Client: The target is a DUF3106 domain-containing protein.

Target sequence: MKRFLFILSLFVLTTAPILAQDDDDVDDNATIRDKMSEYIQERLKLSPEEAKKFKPVFIEYFKDWKKTARENRGDNLVMRQKITDLQVKYRARFKEIVGEQRSNLIFTHQRGFIQELRRLRQERLKNNPGKRNPEGKTK

Starting minibinder: MDLQELLFKVFEILVSEDDNDEAFIYAMELNDEAAILEGEDEETIREKLEEFIEYLEEAAKKNKKKRKAAYEIIDLIEDYLNS

Backbone model:
């Protein structure tokens, strides 16, 4: 049951191309960041009290991830080192909310969410194989 | 330009997008998948890159705010595929 409800939530996300989603049109939909947070909460089986504390810390983590990637975009090895350091820092903060065992699984579930989005995207493109027309593009 | 340089340039565009959480999730995916893609044969690489172009073209049609980045990435991929 939970997987079907979770898949339905992701299905709404994948009905538009990810880069094409207009921020003004998301009044009825959670942001993809919020959907990632919800996916992790469900996989870890967080209580309502834990989820309430988890979400704001996850939003901070996501913002710091974006900042770290942007600041180090010219040096991939340093960027990966800094992202790992960031994840260790936030694991300690998450441990206070969800305990040690579940805090060790957060980033595995982050990867699981990304893999699920890729799977749904590939299914959509397979079911609707478009003809590529690059007219109007510089060659 | 080789595949590794292509993937670096695409990554830089994705992480430079302000207020585009979807671009950062693609950047996360790309960061995880780059070594796997380099291990595929040339036909598989071409197929996956062409599928990504189709996705980006749909994105560019539906969102004017993100159209520039989508076409910039498409141009890079097409240059690679035609080299």

Consultant: All structures and effects discussed here are a model's predictions, plausible but unconfirmed by measurement.

Client: The first variant is E54V, in binder helix 3, where the glutamate only grazes target G130 and R132. What happens?

Consultant: Affinity is expected to stay about the same, so the start remains the baseline. The binder shifts and valine rests against target L125, a hydrophobic contact that apparently adds little.

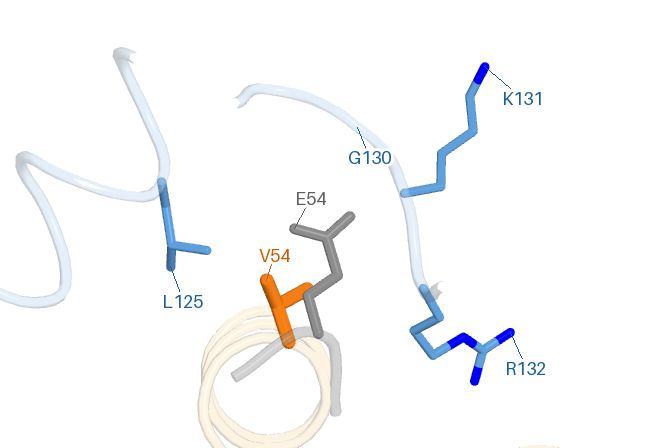
E54V near target L125, G130 and R132, with the old side chain gray, the new one orange and target residues blue. Dashes in these pictures mark polar contacts in a single prediction; the discussion ignores those that don't recur across predictions.

Client: What about D32E in helix 2? The aspartate forms a salt bridge with target R111.

Consultant: No real change in affinity is predicted, and the baseline stands. Glutamate keeps the bridge as the pose adjusts, suggesting that either length of acid can reach this flexible arginine.

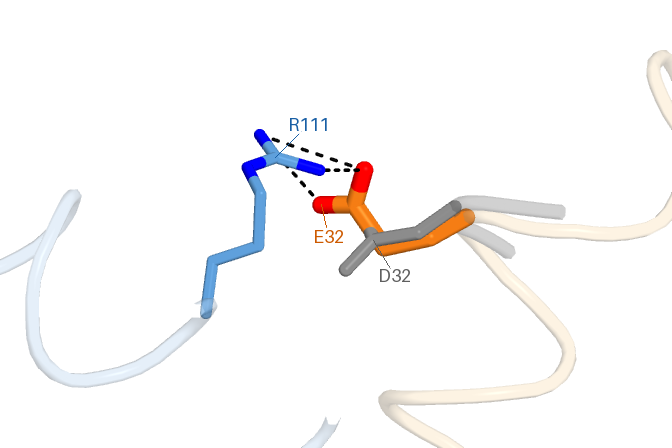
D32E beside target R111.

Client: E58D shortens a helix 3 acid that lies against target P17. Does that matter?

Consultant: It is expected to leave affinity much as it is, so E58 stays. In a shifted pose, aspartate pairs with target R124 while binder Y55 loses contacts with target P17 and I18. The gains and losses may cancel.

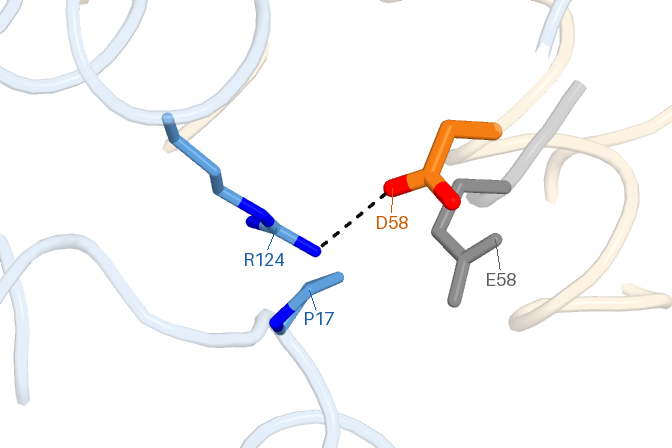
E58D with target P17 and R124.

Client: And S16D in helix 1, where the serine hardly reaches target R70 and R73?

Consultant: This mutation is expected to enhance affinity, and it enters the baseline. The pose shifts, with aspartate forming a salt bridge to target R73 and its backbone hydrogen bonding to R70. A negative charge probably suits these arginines better than a small neutral group does.

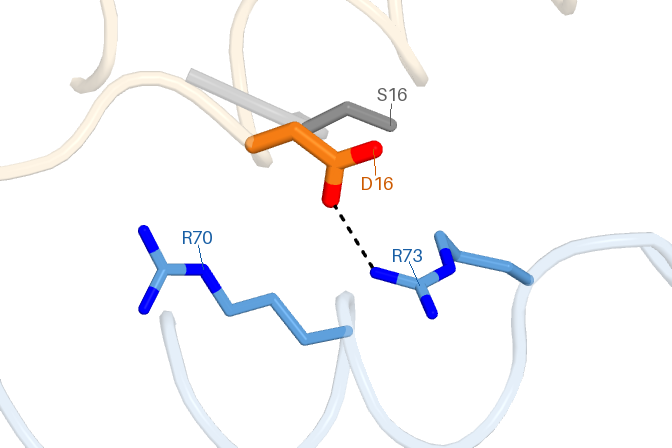
S16D with target R70 and R73.

Client: On that baseline, binder Y55 in helix 3 touches target L19 and R121. How does Y55W fare?

Consultant: Predicted affinity is about level, so tyrosine stays. Tryptophan lies against target I18, R121 and R124. The larger ring seems to exchange one set of contacts for a comparable one.

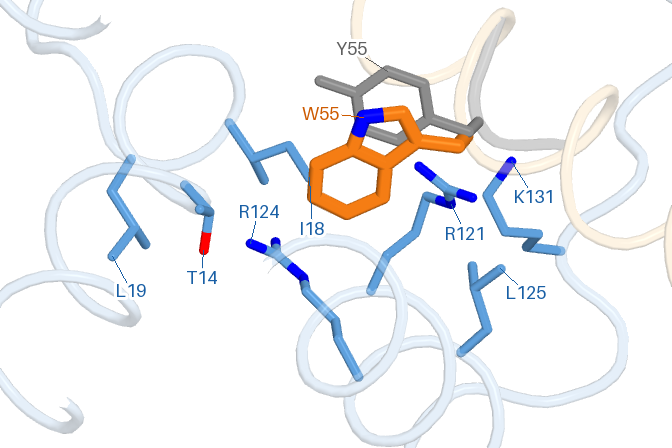
Y55W among target I18, L19, R121 and R124.

Client: I25R replaces a helix 2 isoleucine that sits against target I32 and F62. What follows?

Consultant: It is expected to reduce affinity sharply and is dropped. The variant has no reliable predicted pose, so its contacts cannot be described. A likely cause is the cost of burying a long, charged side chain against a hydrophobic patch.

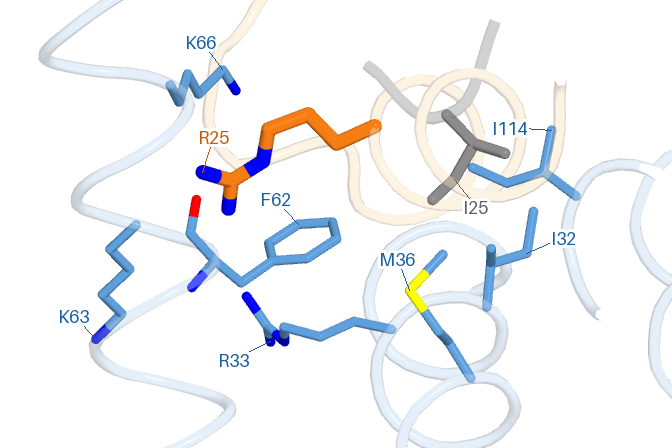
I25R, with the variant laid onto the earlier design's pose, near target I32, M36 and F62.

Client: Suppose F11L and Y55N come together. Binder F11 in helix 1 touches target W65, A69 and M79, while binder Y55 still meets target L19 and R121.

Consultant: Together they are expected to enhance affinity, and both join the baseline. Leucine keeps target M79, asparagine keeps target R121, and binder F8 now reaches M79 too. Smaller side chains may let the helices settle more comfortably, but this variant cannot tell us which mutation is responsible.

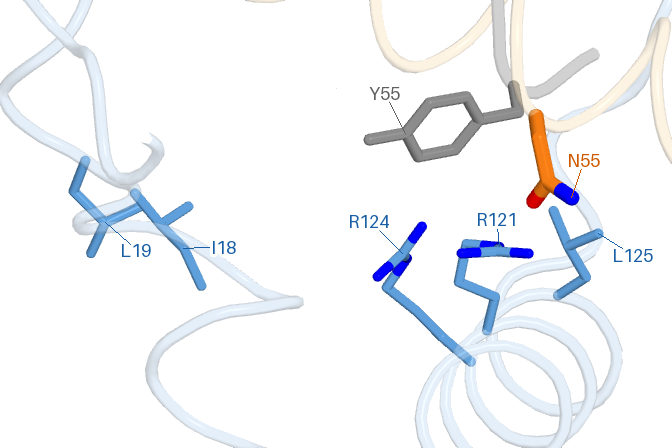
Y55N near target L19, R121 and R124.

Client: Binder E58 now has a salt bridge with target R124. What does E58S do?

Consultant: Little effect on affinity is expected, and the baseline keeps glutamate. Serine makes no lasting contact with the target. The lost bridge may be worth little because water competes well for exposed charges.

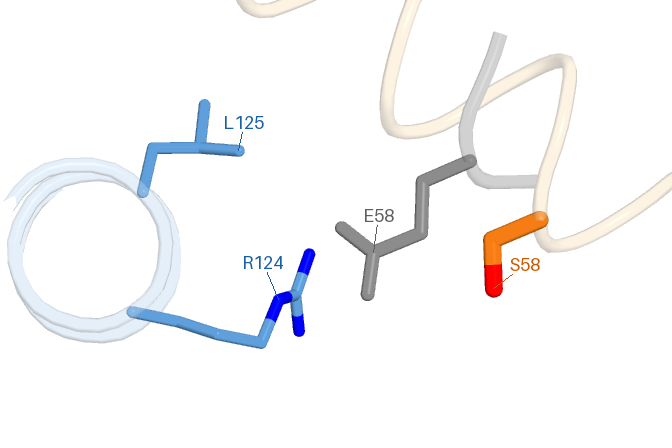
E58S with target R124 and L125.

Client: How about F8Q in helix 1? The phenylalanine lies along target G74, D75, N76 and M79.

Consultant: Glutamine is expected to enhance affinity and is carried forward. It touches target G74 and N76 and hydrogen bonds to the G74 backbone. Where this target loop meets a helix, the available polar groups probably favor an amide over a nonpolar ring.

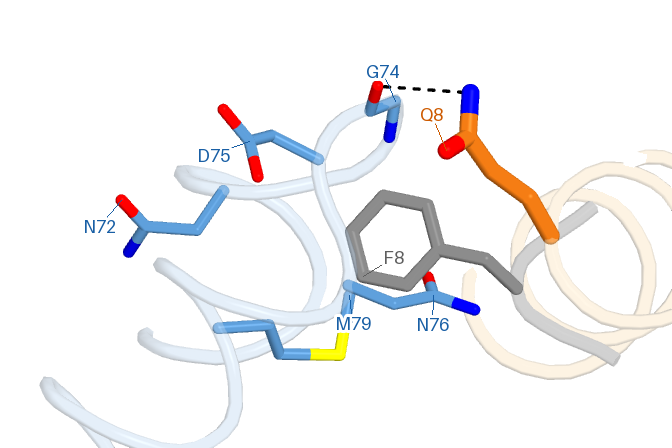
F8Q beside target G74, D75, N76 and M79.

Client: Another variant combines E17A and E51H. In helix 1, the E17 backbone hydrogen bonds to target R70. In helix 3, E51 forms a salt bridge with target R118 and a hydrogen bond with target Q122.

Consultant: The pair is expected to reduce affinity, so neither is kept. Alanine preserves the backbone bond, whereas histidine merely touches Q122, losing both polar interactions. Binder D18 also loses its bridge to target R70. Weaker charge pairing could explain the result, though neither mutation can be blamed alone.

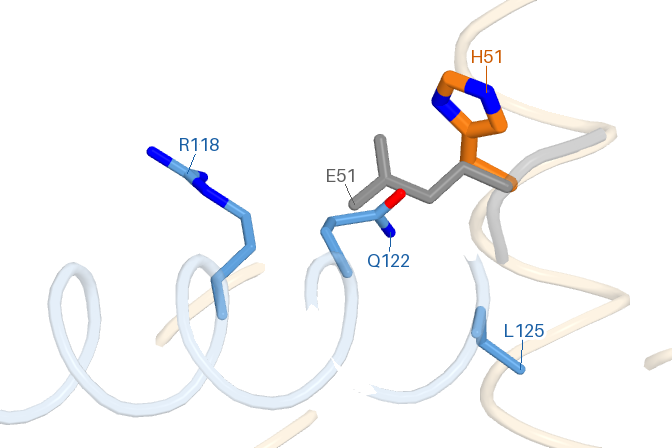
E51H with target R118, Q122 and L125.

Client: In the baseline, D18 in the loop after helix 1 still has that bridge to target R70. What comes of D18M?

Consultant: The swap is expected to enhance affinity, making this the new baseline. The pose shifts, and methionine nestles against target W65, K66, A69 and R70 while its backbone hydrogen bonds to target N29. Covering the tryptophan, the alanine and the carbon stems of the basic residues probably outweighs the lost bridge.

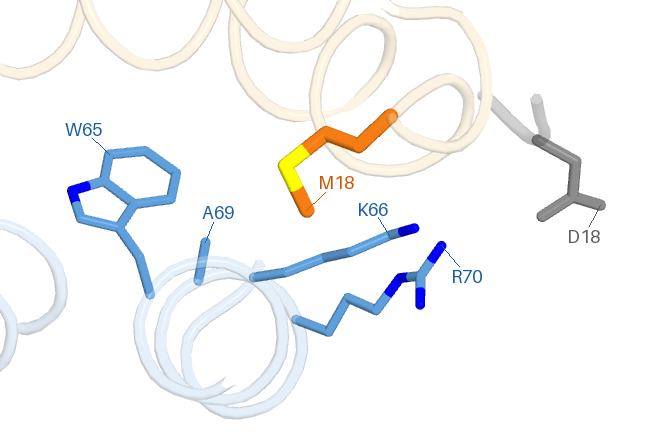
D18M, with the old binder laid onto the new pose, among target W65, K66, A69 and R70.

Client: L11F would restore the starting residue where leucine now touches target N76 and M79. What is the prediction?

Consultant: Restoring the ring is expected to reduce affinity, so leucine stays. Phenylalanine retains only M79, and as the pose shifts, binder L7 and Q8 lose hydrogen bonds to target N76 and G74, respectively. Its bulk may displace this stretch of helix 1. That singles out leucine as preferable in this baseline, though the separate effect of Y55N remains unknown.

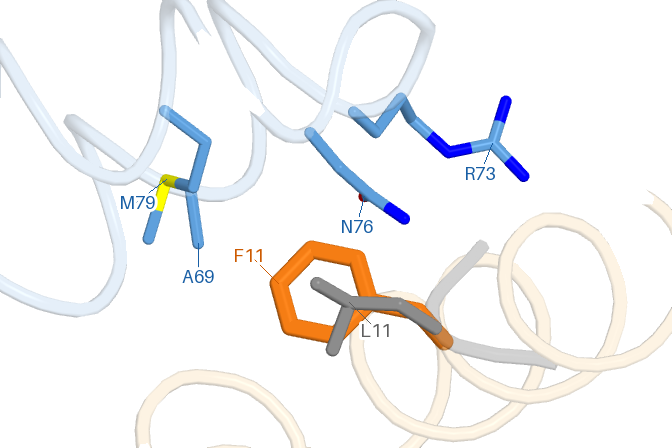
L11F near target A69, R73, N76 and M79.

Client: The binder's own K66, in helix 4, has no stable contact with the target. Does K66F change anything?

Consultant: Affinity is expected to hold roughly steady, and the mutation is left out. Although the pose shifts, phenylalanine finds no partner either, presumably because this position lies outside the interface.

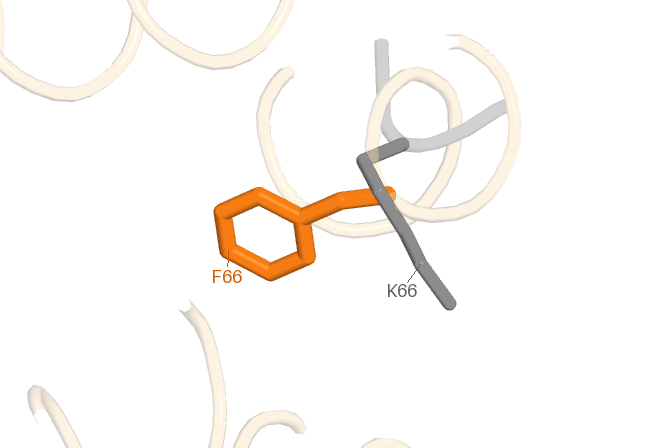
Binder mutation K66F, with no target residue near enough to be drawn.

Client: What of E12W, where the helix 1 glutamate rests against target R73 and G74?

Consultant: Tryptophan is expected to reduce affinity greatly, and E12 is retained. The ring contacts target A69, R70 and R73, but with the binder in a different pose. Its bulk may not fit the earlier arrangement, and removing an acid near these arginines could add to the cost.

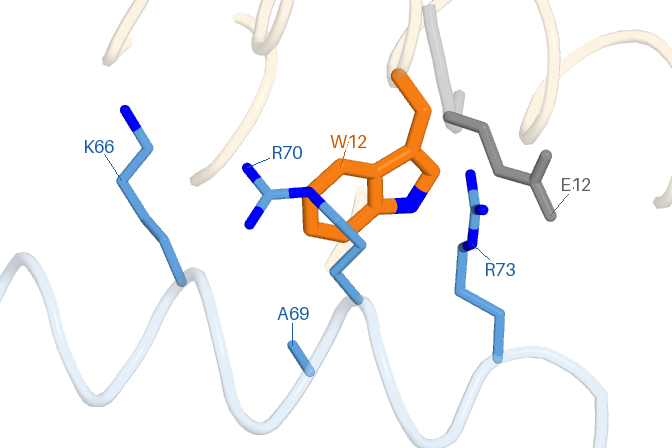
E12W, with the old binder laid onto the new pose, near target A69, R70 and R73.

Client: And D75Q? Binder D75, in helix 4, has no consistent partner on the target.

Consultant: Expected affinity is essentially unchanged, as is the baseline. The pose shifts, but glutamine also makes no persistent contact, so the charge here seems unimportant for binding.

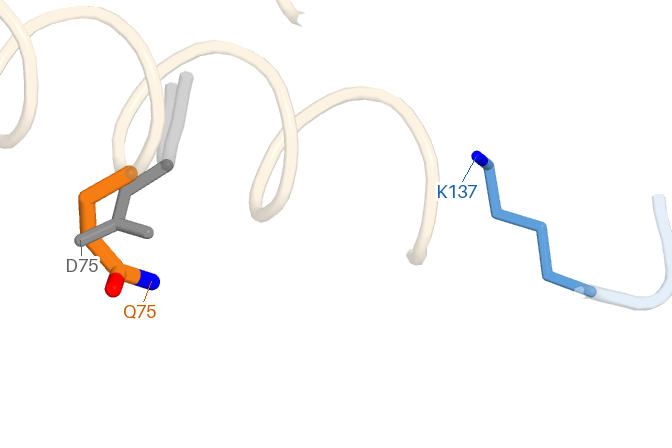
Binder mutation D75Q with target K137.

Client: E33N alters a helix 2 glutamate that hydrogen bonds to target Q115 and forms a salt bridge with target R118. How does it compare?

Consultant: It is expected to reduce affinity by a wide margin and is not adopted. Asparagine only brushes R118, and the shifted pose also costs contacts at binder Q8, M18 and D19. Glutamate's reach and charge probably help hold the whole binder in position.

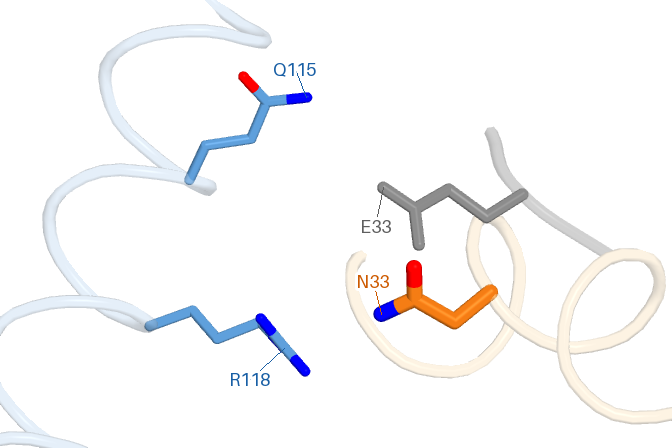
E33N with target Q115 and R118.

Client: Which design comes out best overall?

Consultant: The one carrying F8Q, F11L, S16D, D18M and Y55N. Together these are expected to enhance affinity greatly over the start, and the interface is predicted with confidence.

Its sequence: MDLQELLQKVLEILVDEMDNDEAFIYAMELNDEAAILEGEDEETIREKLEEFIENLEEAAKKNKKKRKAAYEIIDLIEDYLNS

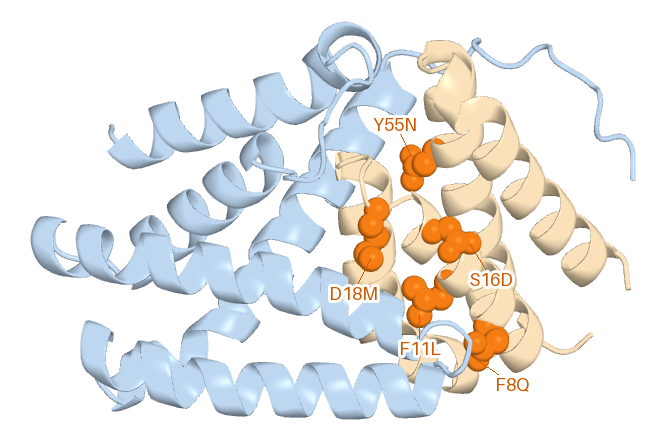
The whole final complex, with the target pale blue, the binder pale orange and side chains that differ from the start as orange spheres.

Client: So what does this target want from a binder?

Consultant: The predictions favor a hydrophobic center flanked by acids. Binder F24, I25 and M28 cover the patch formed by target I32, F62, W65 and I114, and methionine at binder position 18 extends that cover toward target A69. On one flank, binder E29, E33 and E51 meet target R118, with the long acid at 33 best supported by the variants. On the other, aspartate at binder position 16 pairs with target R73. Near target G74, N76 and M79, the predictions prefer glutamine at binder position 8 and leucine at 11 over phenylalanine.

They argue against arginine at binder position 25, tryptophan at 12, a short neutral amide at 33, and E17A combined with E51H. Either acid serves at 32, while the mutations tried at binder positions 54, 58, 66 and 75 make little predicted difference.